# Mutating a minibinder against a ClpX-type ZB domain

The starting design is a 91-residue helical minibinder, and its target is a ClpX-type ZB domain-containing protein from Planctomycetota.

Target sequence: MAPMQRNENGQVVISCDFCGTDWDQVRPMIEGHRGSVICLDCVKQAIADESAPPSQYSCTMCIRDQLPTKLKQWEPSPRPPAANPTAIICHDCLQQASQAFHRDNDVPWSKPQ

Starting design: MSIEELEREVRREIERLIRRVPRDDPNYDEIMRLFEEMKRTRDVYEFQSILRRLRRLLVEILSESSPESRQLLNILIRLYFRYQGYFFMNN

All structures and binding effects here are computed estimates that have not been tested by experiment.

The binder meets the target with helices 3 and 4. On helix 3, Y45 hydrogen-bonds to target R103, S49 to target D106 and R55 to target Q25, while R52 forms salt bridges with target D104 and D106.

On helix 4, N74 hydrogen-bonds to the backbone of target G10 and V12. Binder I77, Y80 and F81 gather around target W23, with F81 also reaching target I14 and M29. Farther along, binder F88 rests against target G32, M61, C93, Q96 and A97.

Each mutant is made from, and compared with, the best binder so far, called the working design. Mutations always refer to the binder.

## R70V+I77S+F88M

Could you check whether R70V+I77S+F88M gives the target a stronger partner than the working design?

Result: No, a weaker one is predicted. The mutant cannot be placed reliably, so its contacts are unknown. Serine would offer target W23 less nonpolar surface than I77 does, and methionine removes the ring of binder F88, but no single mutation can be blamed.

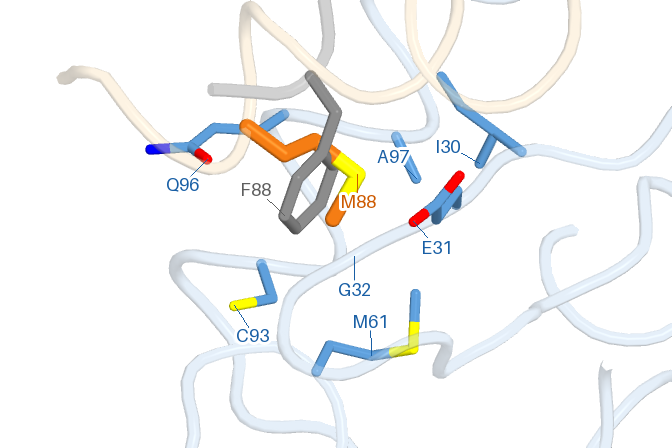
F88M beside target M61, C93, Q96 and A97, with the old side chain gray, the new one orange and target residues blue. Here and below, any dashes link polar atoms that lie close in one sampled model; the text counts only contacts that most of the models share.

## F81W

How does binding shift, if at all, with F81W?

Result: Predicted binding shifts sharply downward. Binder F81 fits against target I14, W23 and M29, whereas the tryptophan mutant finds no dependable pose. Both side chains are aromatic, so the larger indole may simply be the wrong shape for this patch.

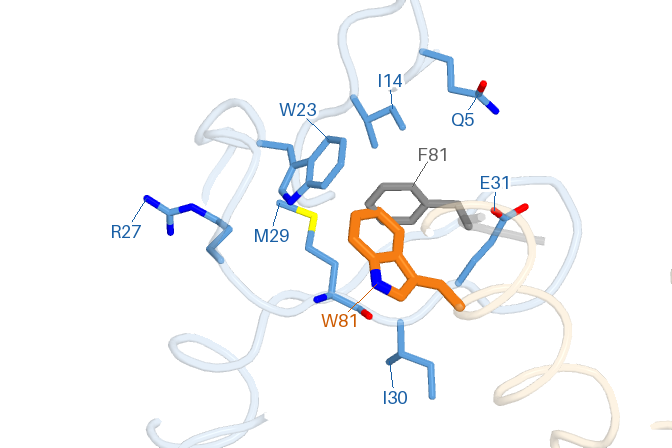
F81W among target I14, W23, M29 and E31.

## S49P

Does S49P outperform the working design at binding?

Result: No, it is predicted to underperform. Serine's hydrogen bond to target D106 gives way to a glancing contact. Binder Y45 also loses its hold on target R103, and binder R78 its bond to target N7, although binder F81 now reaches target V37. Proline lacks both a hydroxyl and a backbone NH, and may distort helix 3.

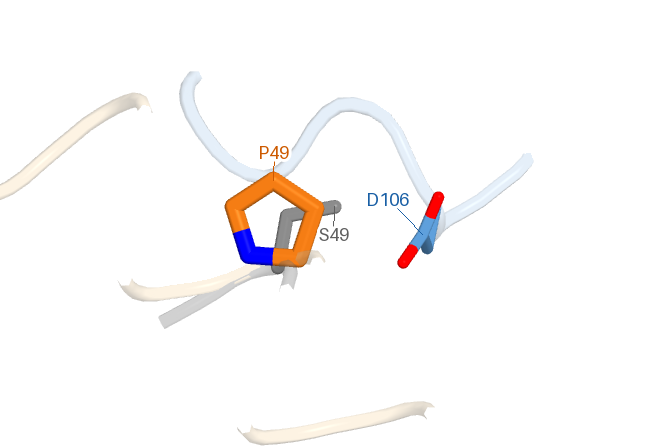
S49P next to target D106.

## R52Y+I77M+F87Y

What does R52Y+I77M+F87Y do to affinity for the target?

Result: It greatly lowers predicted affinity, and no trustworthy pose emerges. Tyrosine cannot reproduce the salt bridges from binder R52 to target D104 and D106, and methionine reshapes the side chain facing target W23. Binder F87 has no steady contact to lose. The separate effects remain unresolved.

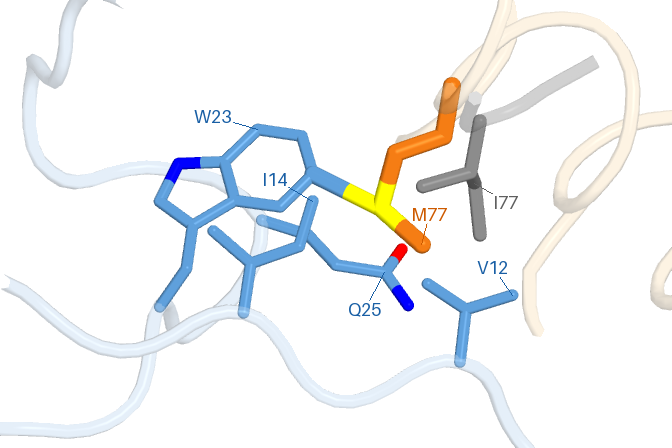
I77M with target V12, I14, W23 and Q25.

## Y45I+R52H+F88Y

A colleague wonders how Y45I+R52H+F88Y compares with the working design; what is your opinion?

Result: It is expected to bind more poorly, and its placement is uncertain. Isoleucine lacks the hydroxyl of Y45, which bonds to target R103, and histidine is a short, mostly neutral partner for target D104 and D106. Tyrosine adds a hydroxyl where binder F88 meets a largely nonpolar surface. Any of these could contribute.

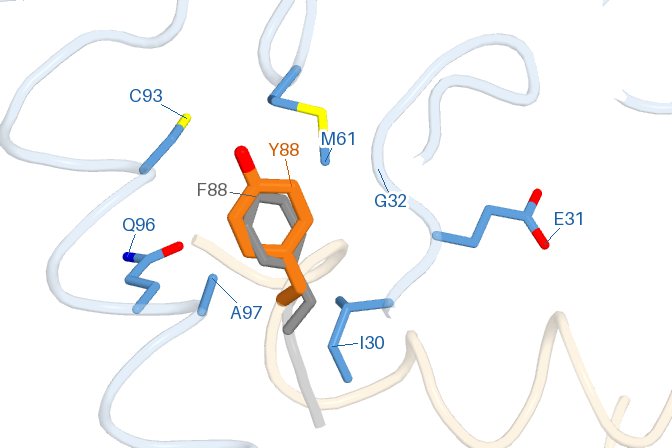
F88Y near target G32, M61, C93, Q96 and A97.

## I77Y+R78Q+F81W

Is I77Y+R78Q+F81W expected to keep, gain or lose binding?

Result: It is expected to lose a great deal. The original residues cover target V12, I14, W23 and M29, and the mutant has no convincing pose. F81W alone is already very costly in the predictions and could account for this, leaving the roles of I77Y and R78Q open.

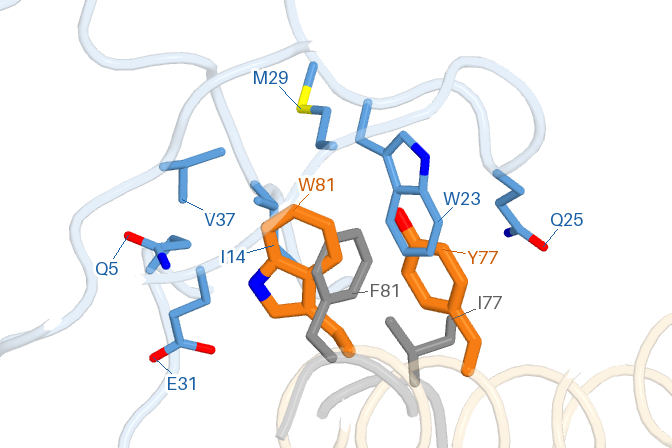
F81W and I77Y around target I14, W23, Q25 and M29.

## R52M

Would R52M give the target a stronger partner than the working design?

Result: No, the computed partner is weaker. Methionine keeps a long, flexible side chain but drops the charge that pairs binder R52 with target D104 and D106. The new contacts cannot be established, yet this lone mutation suggests that the acidic loop wants a positive charge opposite it.

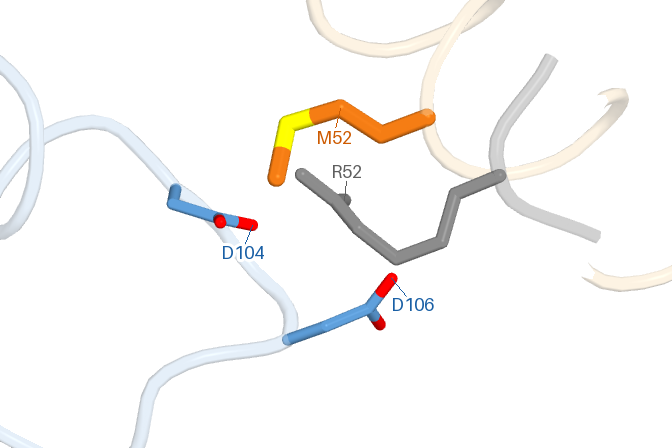
R52M opposite target D104 and D106.

## R70Q+G85A+F88D

Can you tell me how binding shifts, if at all, with R70Q+G85A+F88D?

Result: Modelled binding falls steeply, with no reliable pose. Binder R70 and G85 only graze the target, whereas F88 is well packed against it. A short, charged aspartate beside target M61 and A97 is a plausible cause, though this mutant does not isolate it.

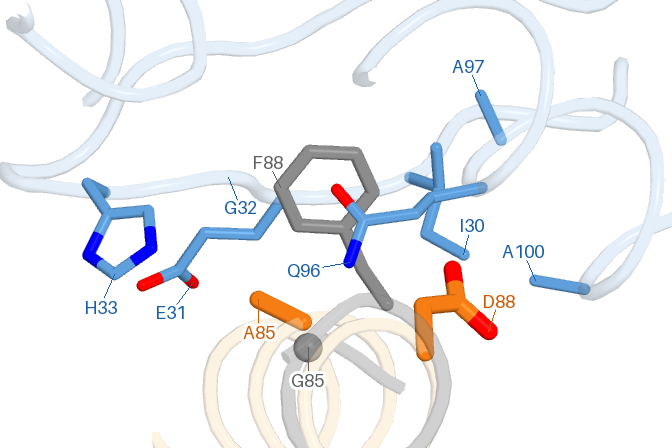
F88D and G85A, with the mutant laid onto the earlier design's pose, near target E31, G32, Q96 and A97.

## R70Q

Does R70Q by itself outperform the working design?

Result: Yes, it is predicted to outperform. Arginine only brushes target G10 and Q11, while glutamine settles against target Q11. A shorter, neutral but still polar side chain seems to suit this edge of the interface. R70Q is carried forward into the working design.

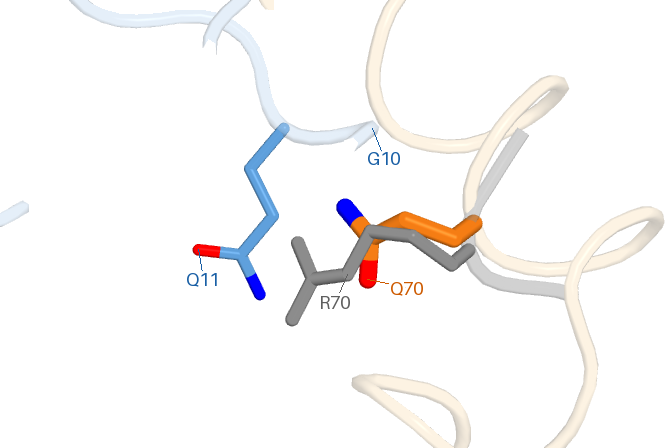
R70Q beside target G10 and Q11.

## Q70I

What does Q70I do to the binder's affinity?

Result: It lowers predicted affinity. Glutamine's packing against target Q11 becomes a faint touch on target G10 and Q11. Elsewhere, hydrogen bonds from binder Q48 to target D104 and from binder S49 to target D106 disappear. Branched, nonpolar isoleucine may match this polar edge less well, and Q70 stays.

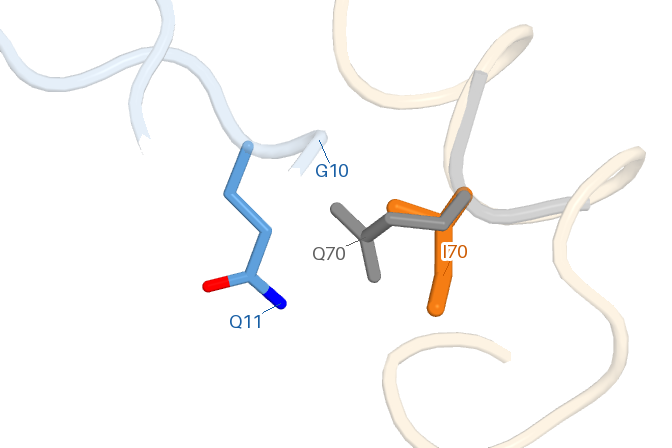
Q70I beside target G10 and Q11.

## F81H

My colleague asks whether F81H binds more or less strongly than the working design; what would you say?

Result: Far less strongly, by prediction. In the working design F81 lies against target I14, W23, M29 and E31; with histidine, the complex cannot be modelled with confidence. A smaller, more polar ring probably suits this mainly hydrophobic patch poorly.

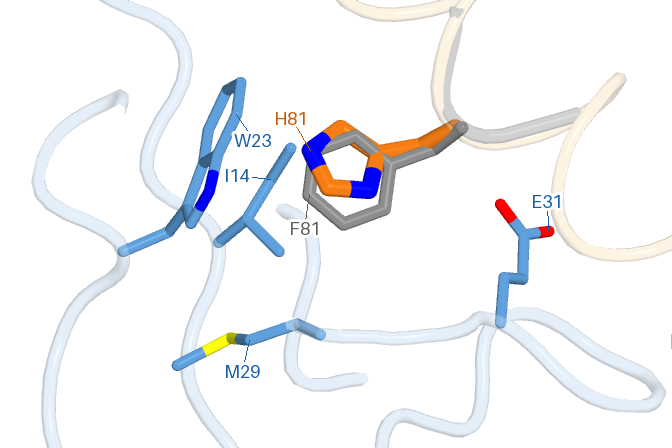
F81H among target I14, W23, M29 and E31.

## F81M

Should we expect F81M to keep, gain or lose binding?

Result: A loss is expected. Methionine still meets target I14, W23 and M29 but no longer target E31. The penalty is milder than with histidine or tryptophan, suggesting that a flexible hydrophobic chain can partly stand in, while phenylalanine's size and shape fit best.

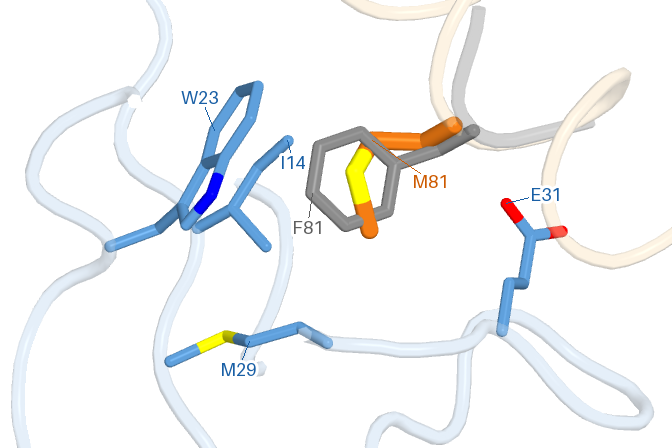
F81M among target I14, W23, M29 and E31.

## S63W

Could you check whether S63W makes a stronger partner for the target?

Result: No, it makes a much weaker one in the prediction. Tryptophan leans on target Q11, which serine hardly reaches, but binder Q70 loses its own contact there. Binder Q48 and S49 also lose their hydrogen bonds to target D104 and D106. The bulky ring may displace Q70 and nudge helix 3, so a new contact can cost more than it brings.

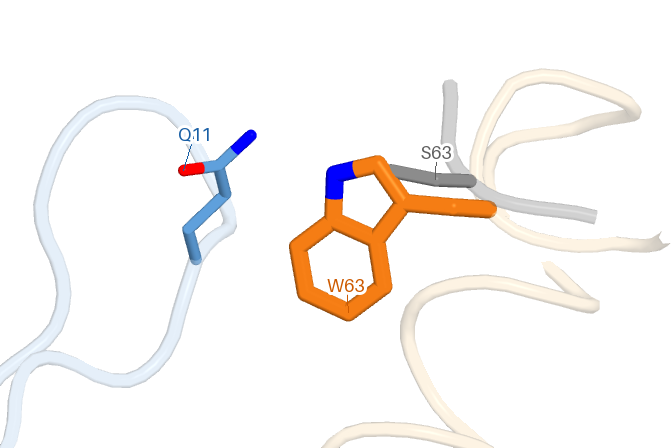
S63W next to target Q11.

## I77F

Which way does binding shift, if at all, with I77F?

Result: Computed binding drops a long way. Binder I77 nestles against target V12 and W23, and the mutant yields no credible pose. Since phenylalanine is also hydrophobic, the likelier problem is room for a rigid ring beside binder Y80 and F81.

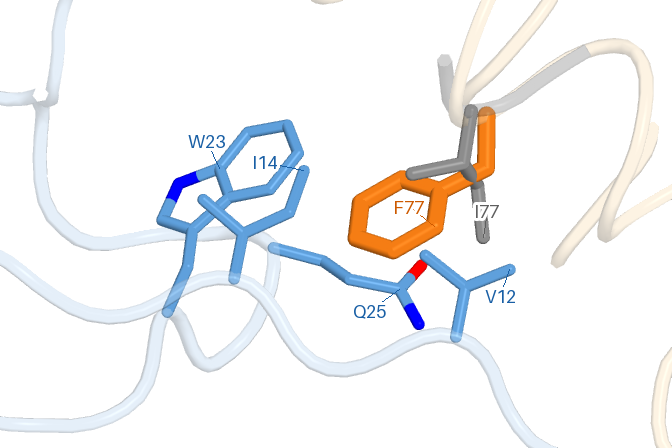
I77F with target V12, I14, W23 and Q25.

## R52Y+R55K+E64V

Does R52Y+R55K+E64V outperform the working design?

Result: No, it is predicted to underperform badly, and its pose is unresolved. Binder R52's salt bridge to target D104 is no longer possible. Lysine keeps the charge of binder R55 but may not reproduce its packing against target W23 or its hydrogen bonds to target Q25. Binder E64 only skims target Q11. The loss cannot be divided among these mutations.

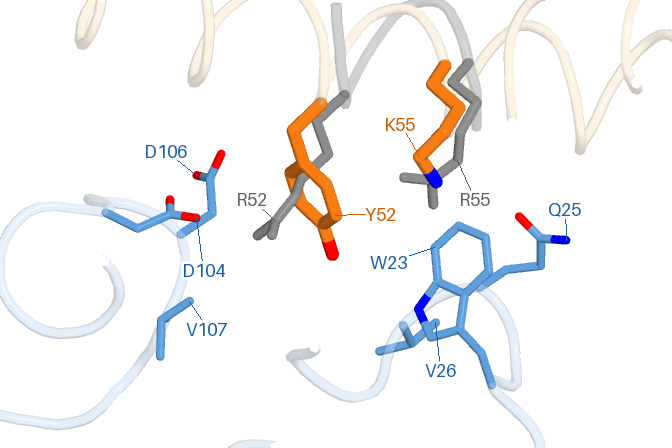
R52Y and R55K with target W23, Q25, D104 and D106.

## E64K+F87I+N91Q

What does E64K+F87I+N91Q do to affinity?

Result: It raises predicted affinity. Neither F87 nor N91 holds a steady contact, but I87 meets target A100, and Q91 lies along target Q96, Q99 and A100. Binder F88 gains a backbone hydrogen bond to target Q96 while losing contact with target E31, and K64 gives up a faint touch on target Q11. Fuller coverage of the target helix probably explains the gain, although no mutation is tested alone. All three join the working design.

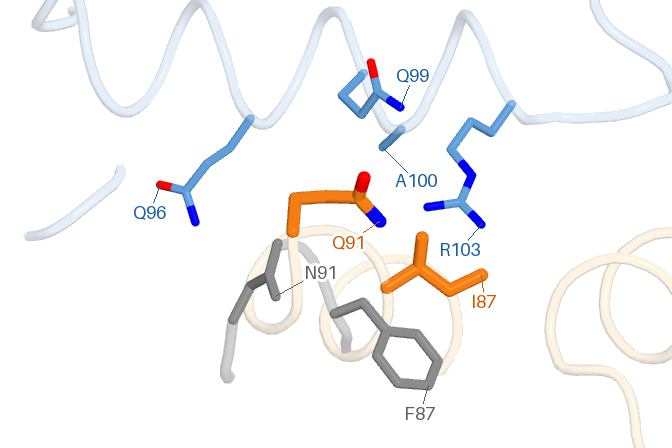
N91Q and F87I, with the old binder laid onto the new pose, along target Q96, Q99, A100 and R103.

## S49A+I87K+F88M

A colleague is curious how S49A+I87K+F88M binds relative to the working design; what is your view?

Result: It is predicted to bind far more poorly. Alanine loses the hydrogen bond to target D106, and lysine leaves target A100 and scarcely reaches target Q96. Methionine keeps much of F88's packing, but not the contact with target G32 or the backbone bond to target Q96. Binder Q91 slips off target Q99 and A100, and binder Q84 loses its bond to the backbone of target M29. Together these losses appear to outweigh a regained bond from binder Y45 to target R103.

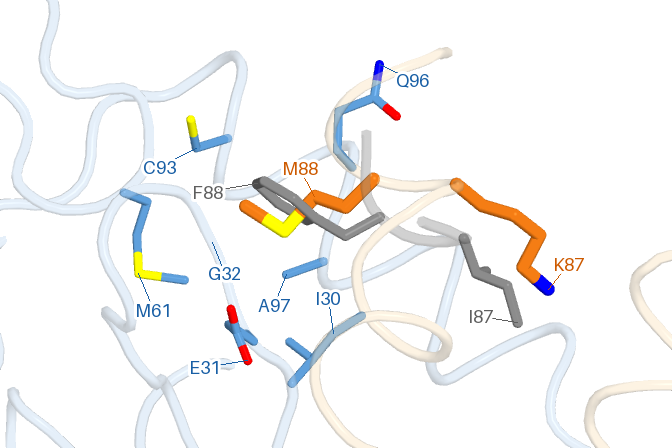
F88M and I87K near target G32, M61, C93, Q96 and A97.

## R56H

Is R56H expected to keep, gain or lose binding?

Result: It is expected to gain. Arginine only grazes target Q25 and V26, and histidine makes no lasting contact. A hydrogen bond appears far away, between binder Q91 and target R103, but the local contacts do not explain the improvement. R56H is carried forward.

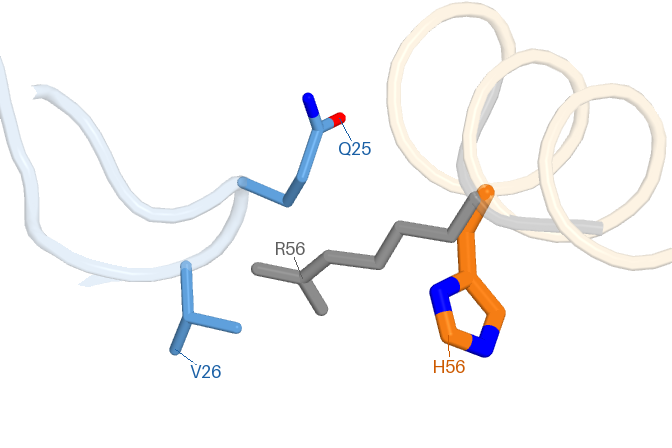
R56H near target Q25 and V26.

## E46D

Does E46D give the target a stronger partner than the working design?

Result: No, a roughly equivalent one is predicted. Aspartate hydrogen-bonds to target N105, which glutamate hardly touches. The bond may do little more than replace bonds to water, and the working design keeps E46.

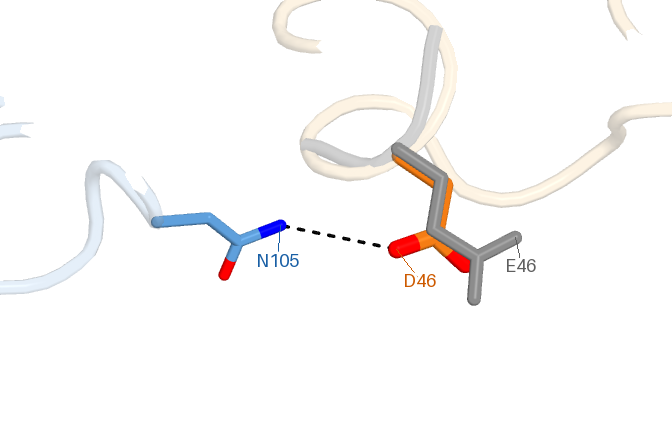
E46D next to target N105.

## The final design

The best design overall carries R56H+E64K+R70Q+F87I+N91Q. It is predicted to bind far better than the starting design, and its interface is modelled with confidence.

Final sequence: MSIEELEREVRREIERLIRRVPRDDPNYDEIMRLFEEMKRTRDVYEFQSILRRLRHLLVEILSKSSPESQQLLNILIRLYFRYQGYIFMNQ

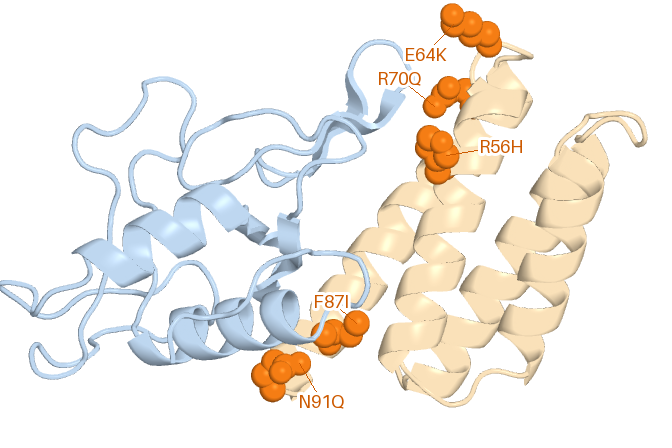
The whole final complex, with the target pale blue, the binder pale orange and side chains that differ from the start as orange spheres.

## What does this target want from a binder?

The predictions favor a closely fitted hydrophobic face on helix 4. Binder I77 suits target V12 and W23, and phenylalanine is the best residue tried at position 81, against target I14, W23 and M29. Binder F88 covers the patch around target M61, C93 and A97; every mutant replacing it fares worse, though always alongside other mutations.

Around this core, they favor polar partners: positive R52 for target D104 and D106, S49 for target D106, and neutral Q70 for target Q11. Binder R55 and N74 keep their hydrogen bonds to the target backbone in the final design. Nonpolar I87 and polar Q91, introduced together with K64, extend the interface around target A100. Histidine is preferred to arginine at binder position 56, for unclear reasons.

The predictions argue against larger rings at binder positions 77 and 81, a polar ring at 81, tryptophan at 63, proline at 49 and loss of charge at 52. They reward added contact at the edges only in some cases, and here only when the central packing and the bonds to the target's acidic loop are preserved.